Client: My target is an ArsR-type helix-turn-helix domain protein from Bacteroidota. Which site does my antibody Fv address?

Consultant: A patch running from a helix through the following loop onto neighbouring strands. Every structure and outcome here is computed, with nothing measured by experiment.

Client: These are the sequences, numbered sequentially along each chain.

Target: MKKKNTDIFGALADPNRRKILMLLSAGILSVSALAEQFEVSRPAISKHIKVLEENNLVTVTDQGRERLCELQQQGFLELYDWIKFYDAFWNEKFNNLENYLNKDL

Starting design: VH: QVQLVQSGAEVKKPGSSVKVSCKASGDTFLRLVVSWVRQAPGQGLEWMGGIIVFYDFANYAPKFQDTVTITADKSTNTVYMEMRSLRSEDTAVYYCASYRAGIRATQALDPWGQGTLVTVSS VL: QSALTQPASVSGSPGQSITISCTGTSSNVGFGDSVSWYQQHPGKAPKLMIFDVSKRPSGVSNRFSGSKSGNTASLTISGLQVEDEADYYCSSHDVNTMHLVFGGGTKLTVL

Consultant: VH covers the target's Met22, Leu23, Ser25 and Ala26, and its CDR-H3 loop reaches Glu70 and Leu71. VL meets target Ile28, Leu29, Ser30 and Leu68. This design is our reference until a variant beats it.

Client: Should I expect arginine in place of VH Tyr55, valine in place of VH Ile103 and lysine in place of VL Phe31 to boost binding?

Consultant: No, expect a steep decline. The original residues rest against target Met22, Leu71 and Ile28, respectively, among others. Putting charges beside greasy surfaces may be costly, but the variant has no reliable pose to confirm that.

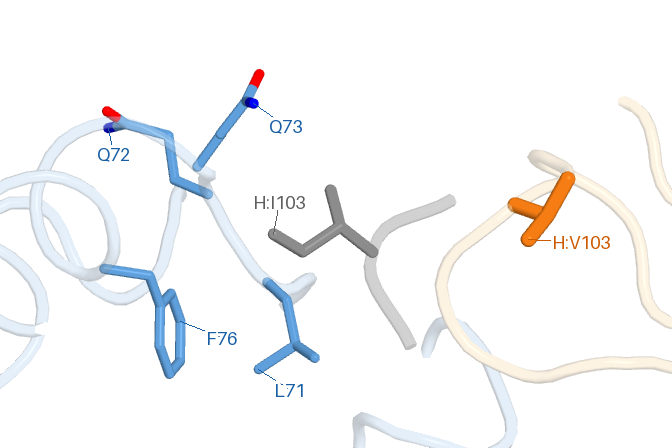
Valine in place of VH Ile103, overlaid on the reference pose near target Leu71 and Phe76, with old side chain gray, new orange and target blue. Dashes in these pictures mark polar contacts in a single prediction; the text goes by what most predictions agree on, which may be fewer bonds.

Client: Rate glutamate in place of VH Tyr55 with aspartate in place of VH Gly102.

Consultant: Very harmful, most likely. In the reference, Tyr55 covers target Met22, and Gly102 forms a backbone-to-backbone hydrogen bond with target Ser25. Either spot may resist a charge, though the variant's placement is too uncertain to tell.

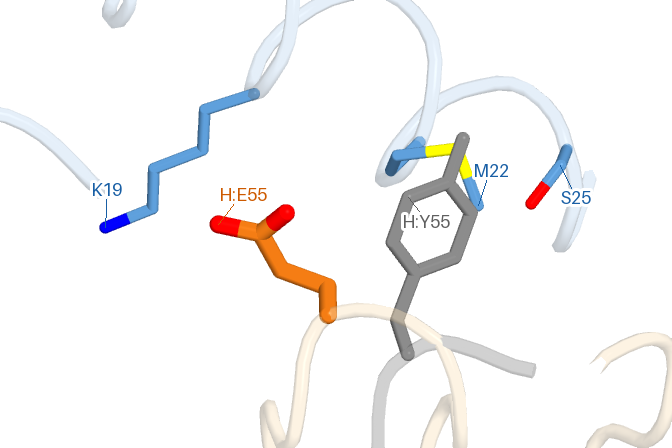
Glutamate in place of VH Tyr55, with target Lys19, Met22 and Ser25.

Client: Is binding preserved, improved or reduced with phenylalanine in place of both VH Val33 and VH Tyr99, plus proline in place of VH Ala105?

Consultant: Improved, by prediction, making this the reference. Pro105 settles against target Ala26 and Gly27, which alanine only grazed, and may stiffen CDR-H3. Phe33 keeps valine's contact with Ala26, while Phe99 gives up tyrosine's hydrogen bond to that residue's backbone. No swap earns the credit alone.

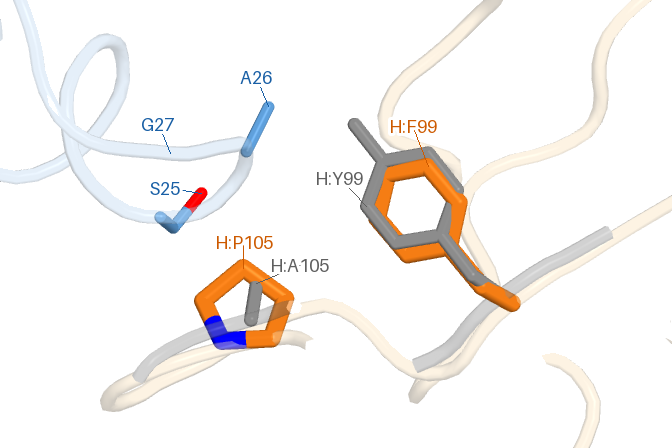
Proline in place of VH Ala105 and phenylalanine in place of VH Tyr99, with target Ser25, Ala26 and Gly27.

Client: Are phenylalanine in place of VH Tyr55, aspartate in place of VH Ile103 and tyrosine in place of VH Arg104 likely to be harmful?

Consultant: Yes, binding likely falls. Phe55 still touches target Met22, but Asp103 abandons isoleucine's contacts with target Leu71, Gln73 and Phe76. Tyr104 trades the salt bridge to target Glu70 for a hydrogen bond to Leu71's backbone, and VH Gly102 loses its bond. The CDR-H3 changes look the likelier cause.

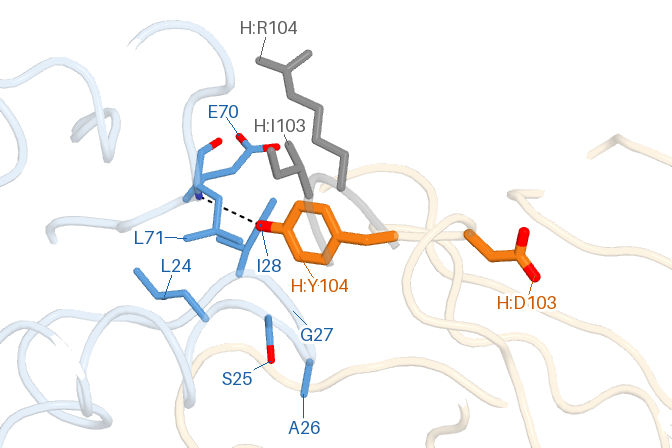
Tyrosine in place of VH Arg104 and aspartate in place of VH Ile103, with target Ser25, Glu70 and Leu71.

Client: Would isoleucine in place of VH Phe57 and serine in place of VH Gly102 strengthen the grip?

Consultant: No, the predicted grip weakens greatly. The phenylalanine ring spans target Met22 and Leu23, whereas isoleucine hardly reaches Leu23. Ser102 keeps the backbone bond to target Ser25, so lost hydrophobic cover is a plausible cause, though serine may contribute.

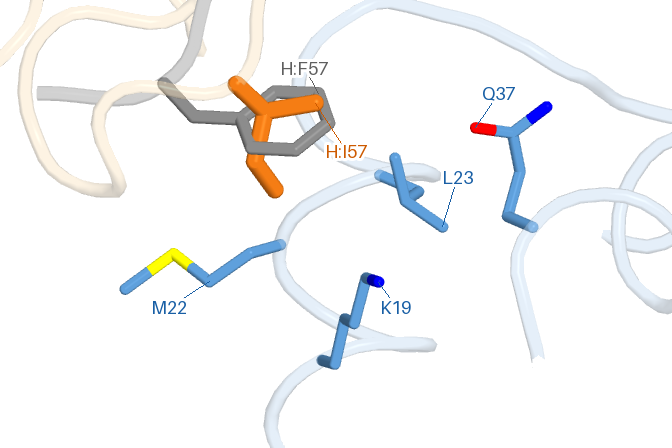
Isoleucine in place of VH Phe57, with target Met22 and Leu23.

Client: If methionine in place of VH Ile52 and glycine in place of VH Gln107 were adopted, would they be worth keeping?

Consultant: No, predicted binding declines sharply. Met52 retains target Met22 but loses Ala26, and glycine cannot make glutamine's hydrogen bond to the Ala26 backbone. VH Gly102 and Ile103 also lose contacts, suggesting that CDR-H3 slips.

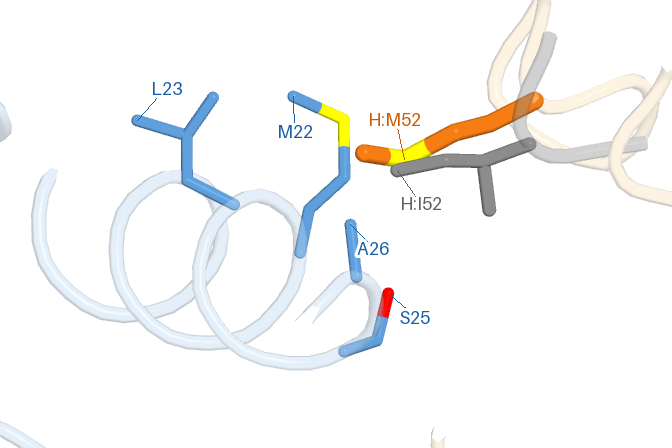
Methionine in place of VH Ile52, with target Met22 and Ala26.

Client: Should I expect a boost from aspartate in place of both VH Tyr55 and VH Phe99?

Consultant: No, expect a large drop. The rings lie by target Met22 and, loosely, Ala26. No dependable pose emerges, so I can only infer that carboxylates would shed water there without finding a partner.

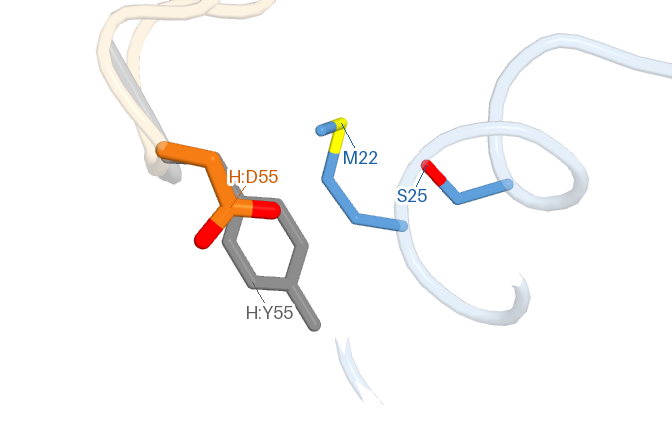
Aspartate in place of VH Tyr55, with target Met22 and Ser25.

Client: Rate lysine in place of VH Tyr55 with leucine in place of VH Ile103.

Consultant: Strongly harmful, most likely, with no trustworthy pose. Leucine keeps the hydrophobic character that meets target Leu71 and Phe76 in the reference, so I suspect the charge beside target Met22 more, although leucine's different shape could matter.

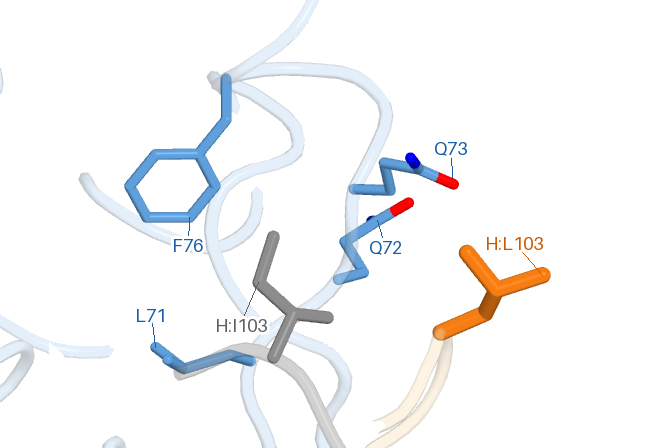
Leucine in place of VH Ile103, overlaid on the reference pose near target Leu71 and Phe76.

Client: Is binding preserved, improved or reduced with valine in place of VH Ile103 and lysine in place of VH Arg104?

Consultant: Preserved, as modelled, so the reference stands. Valine holds isoleucine's contacts and adds target Gln72. Lysine stays against target Glu70 without the salt bridge, so that bridge seems dispensable here. Valine's earlier companions now look more responsible for that variant's drop.

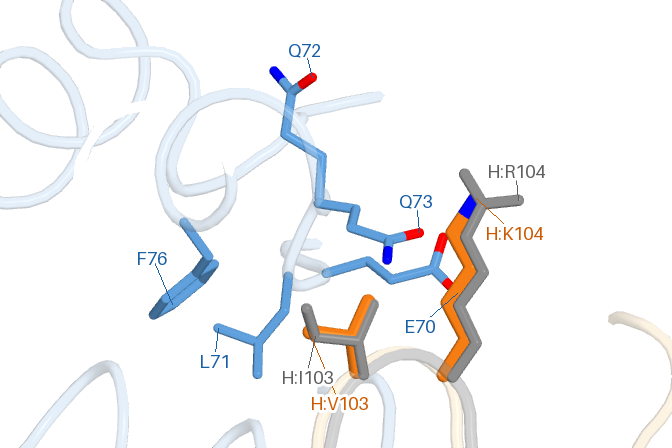
Valine in place of VH Ile103 and lysine in place of VH Arg104, with target Glu70, Leu71 and Phe76.

Client: Is glycine in place of VH Tyr55, with phenylalanine in place of VL Val95, likely to be harmful?

Consultant: No, likely beneficial, and this becomes the reference. Phe95 keeps valine's contacts with target Ile28, Leu29 and Leu68 and its backbone bond to Ser30, while extending across Ser30 and Glu66. That broader coverage may explain the gain. Gly55 scarcely meets target Met22, so a ring there appears optional.

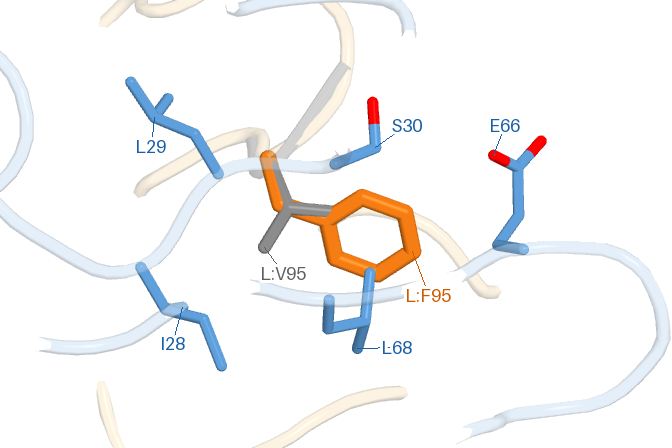
Phenylalanine in place of VL Val95, with target Ile28, Leu29, Ser30, Glu66 and Leu68.

Client: Would valine in place of VH Phe33 and asparagine in place of VL Asp33 strengthen the grip?

Consultant: Yes, the computed grip strengthens, and both swaps join the reference. The restored valine touches target Ala26 as phenylalanine did, and neither residue at VL position 33 steadily contacts the target. VH Phe57 gains target Lys19, while VL His93 loses its hydrogen bond to target Ile28. These contacts leave the gain largely unexplained.

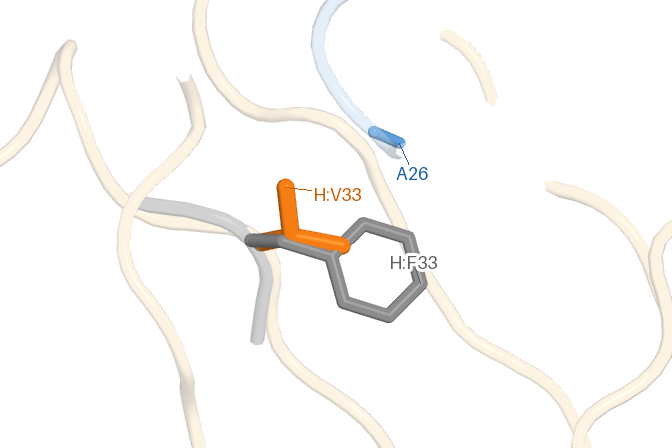
Valine in place of VH Phe33, with target Ala26.

Client: Would aspartate in place of VH Gly102, threonine in place of VH Pro105 and tryptophan in place of VH Gln107 be worth keeping?

Consultant: No, modelled binding declines severely. Trp107 still hydrogen-bonds to target Ala26, but Asp102 loses the bond to target Ser25, and Thr105 lacks proline's contact with target Gly27. VH Ile103 also leaves target Leu71 and Phe76, as though the loop no longer seats properly.

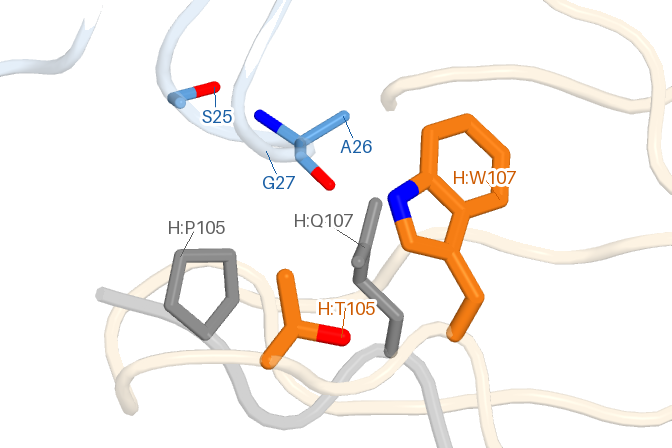
Threonine in place of VH Pro105 and tryptophan in place of VH Gln107, with target Ser25, Ala26 and Gly27.

Client: Should I expect isoleucine in place of VH Val33 and aspartate in place of VH Gly55 to boost binding?

Consultant: No, expect a major decline. Ile33 keeps target Ala26, while Asp55 presses on target Met22, which glycine only brushed. Nearby, VH Ile52 loses target Leu23, and VH Phe57 loses target Lys19 and Gln37. The charge may be unsettling CDR-H2.

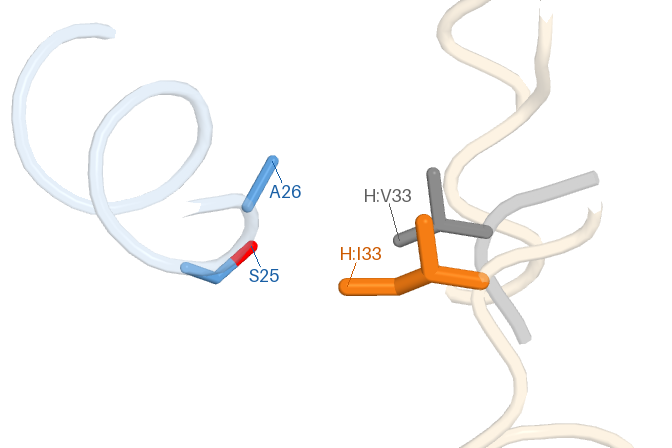
Isoleucine in place of VH Val33, with target Ser25 and Ala26.

Client: Rate phenylalanine in place of VH Gln107 with leucine in place of VL Met98.

Consultant: Harmful, most likely. Phe107 lies against target Ala26 and Gly27 but cannot donate glutamine's hydrogen bond, which may be the cost. Leu98 keeps methionine's contacts with target Leu29 and Gln37, although VL Phe95 loses some hold on target Leu29 and Ser30.

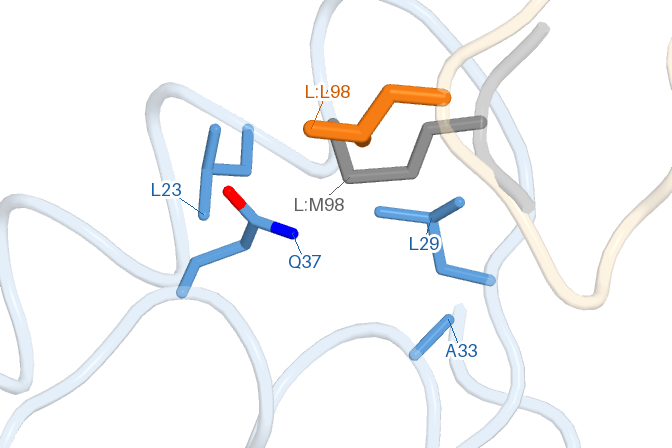
Leucine in place of VL Met98, with target Leu29 and Gln37.

Client: Is binding preserved, improved or reduced with tyrosine in place of VH Gly55 and alanine in place of VL Met98?

Consultant: Greatly reduced, the predictions say. Tyrosine regains target Met22, but alanine loses target Gln37 and only skims Leu29. Earlier references accommodate Tyr55, so the shortened side chain at 98 is the stronger suspect.

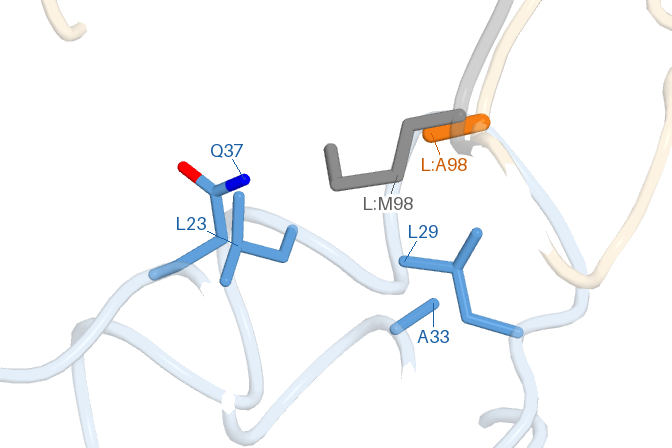
Alanine in place of VL Met98, with target Leu29 and Gln37.

Client: Are glutamate in place of VH Phe57 and serine in place of VH Arg104 likely to be harmful?

Consultant: Yes, likely very harmful. Glu57 forms a salt bridge with target Lys19 and keeps Met22, but gives up the ring's contacts with Leu23 and Gln37. Ser104 loses target Glu70 entirely. The new charge pair apparently cannot repay those losses.

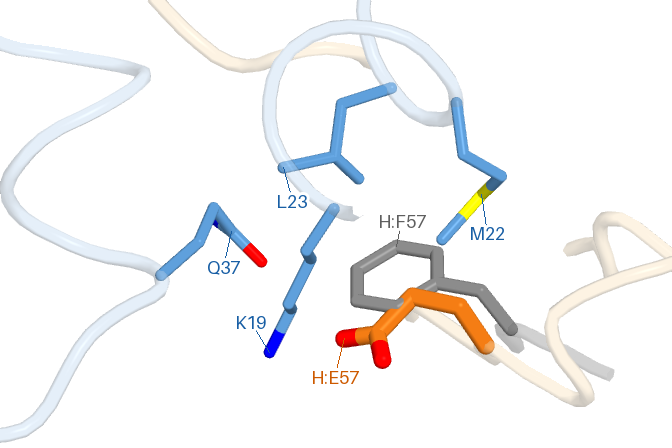
Glutamate in place of VH Phe57, with target Lys19, Met22, Leu23 and Gln37.

Client: Which design comes out best overall?

Consultant: The current reference, predicted to bind far better than the start, with a confidently modelled interface. It carries the new VH Gly55, Phe99 and Pro105 and VL Asn33 and Phe95, with VH Val33 restored.

Final design: VH: QVQLVQSGAEVKKPGSSVKVSCKASGDTFLRLVVSWVRQAPGQGLEWMGGIIVFGDFANYAPKFQDTVTITADKSTNTVYMEMRSLRSEDTAVYYCASFRAGIRPTQALDPWGQGTLVTVSS VL: QSALTQPASVSGSPGQSITISCTGTSSNVGFGNSVSWYQQHPGKAPKLMIFDVSKRPSGVSNRFSGSKSGNTASLTISGLQVEDEADYYCSSHDFNTMHLVFGGGTKLTVL

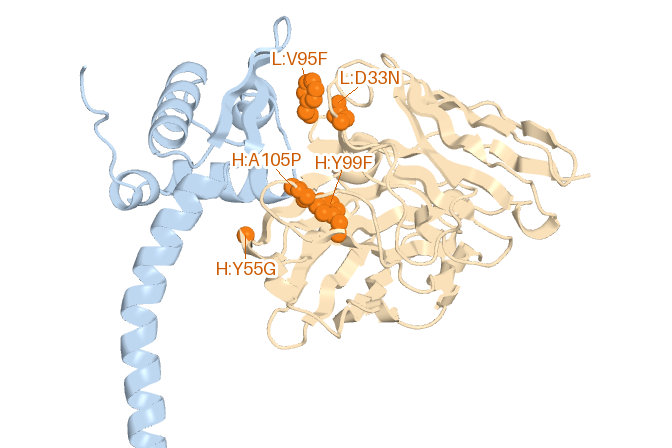
The final complex, target pale blue and binder pale orange, with side chains that differ from the start as orange spheres.

Client: What does this target want from a binder?

Consultant: The predictions favor hydrophobic cover around hydrogen bonds to the target's backbone, though grouped swaps make each assignment an inference. Target Met22 and Leu23 suit branched VH Ile52 and aromatic VH Phe57. The target's Ser25 to Gly27 stretch suits glycine at VH 102, proline at VH 105 and a hydrogen-bond donor like glutamine at VH 107. Target Leu71 and Phe76 accept isoleucine or valine at VH 103, and target Glu70 accepts arginine or lysine at VH 104. Along target Ile28 to Ser30, the models favor an aromatic at VL 95 and a long hydrophobic side chain at VL 98.

They disfavor charge at VH 55, any side chain tried at VH 102, aspartate at VH 103, loss of the VH 57 ring, and sharply shortening VH 104, VH 107 or VL 98.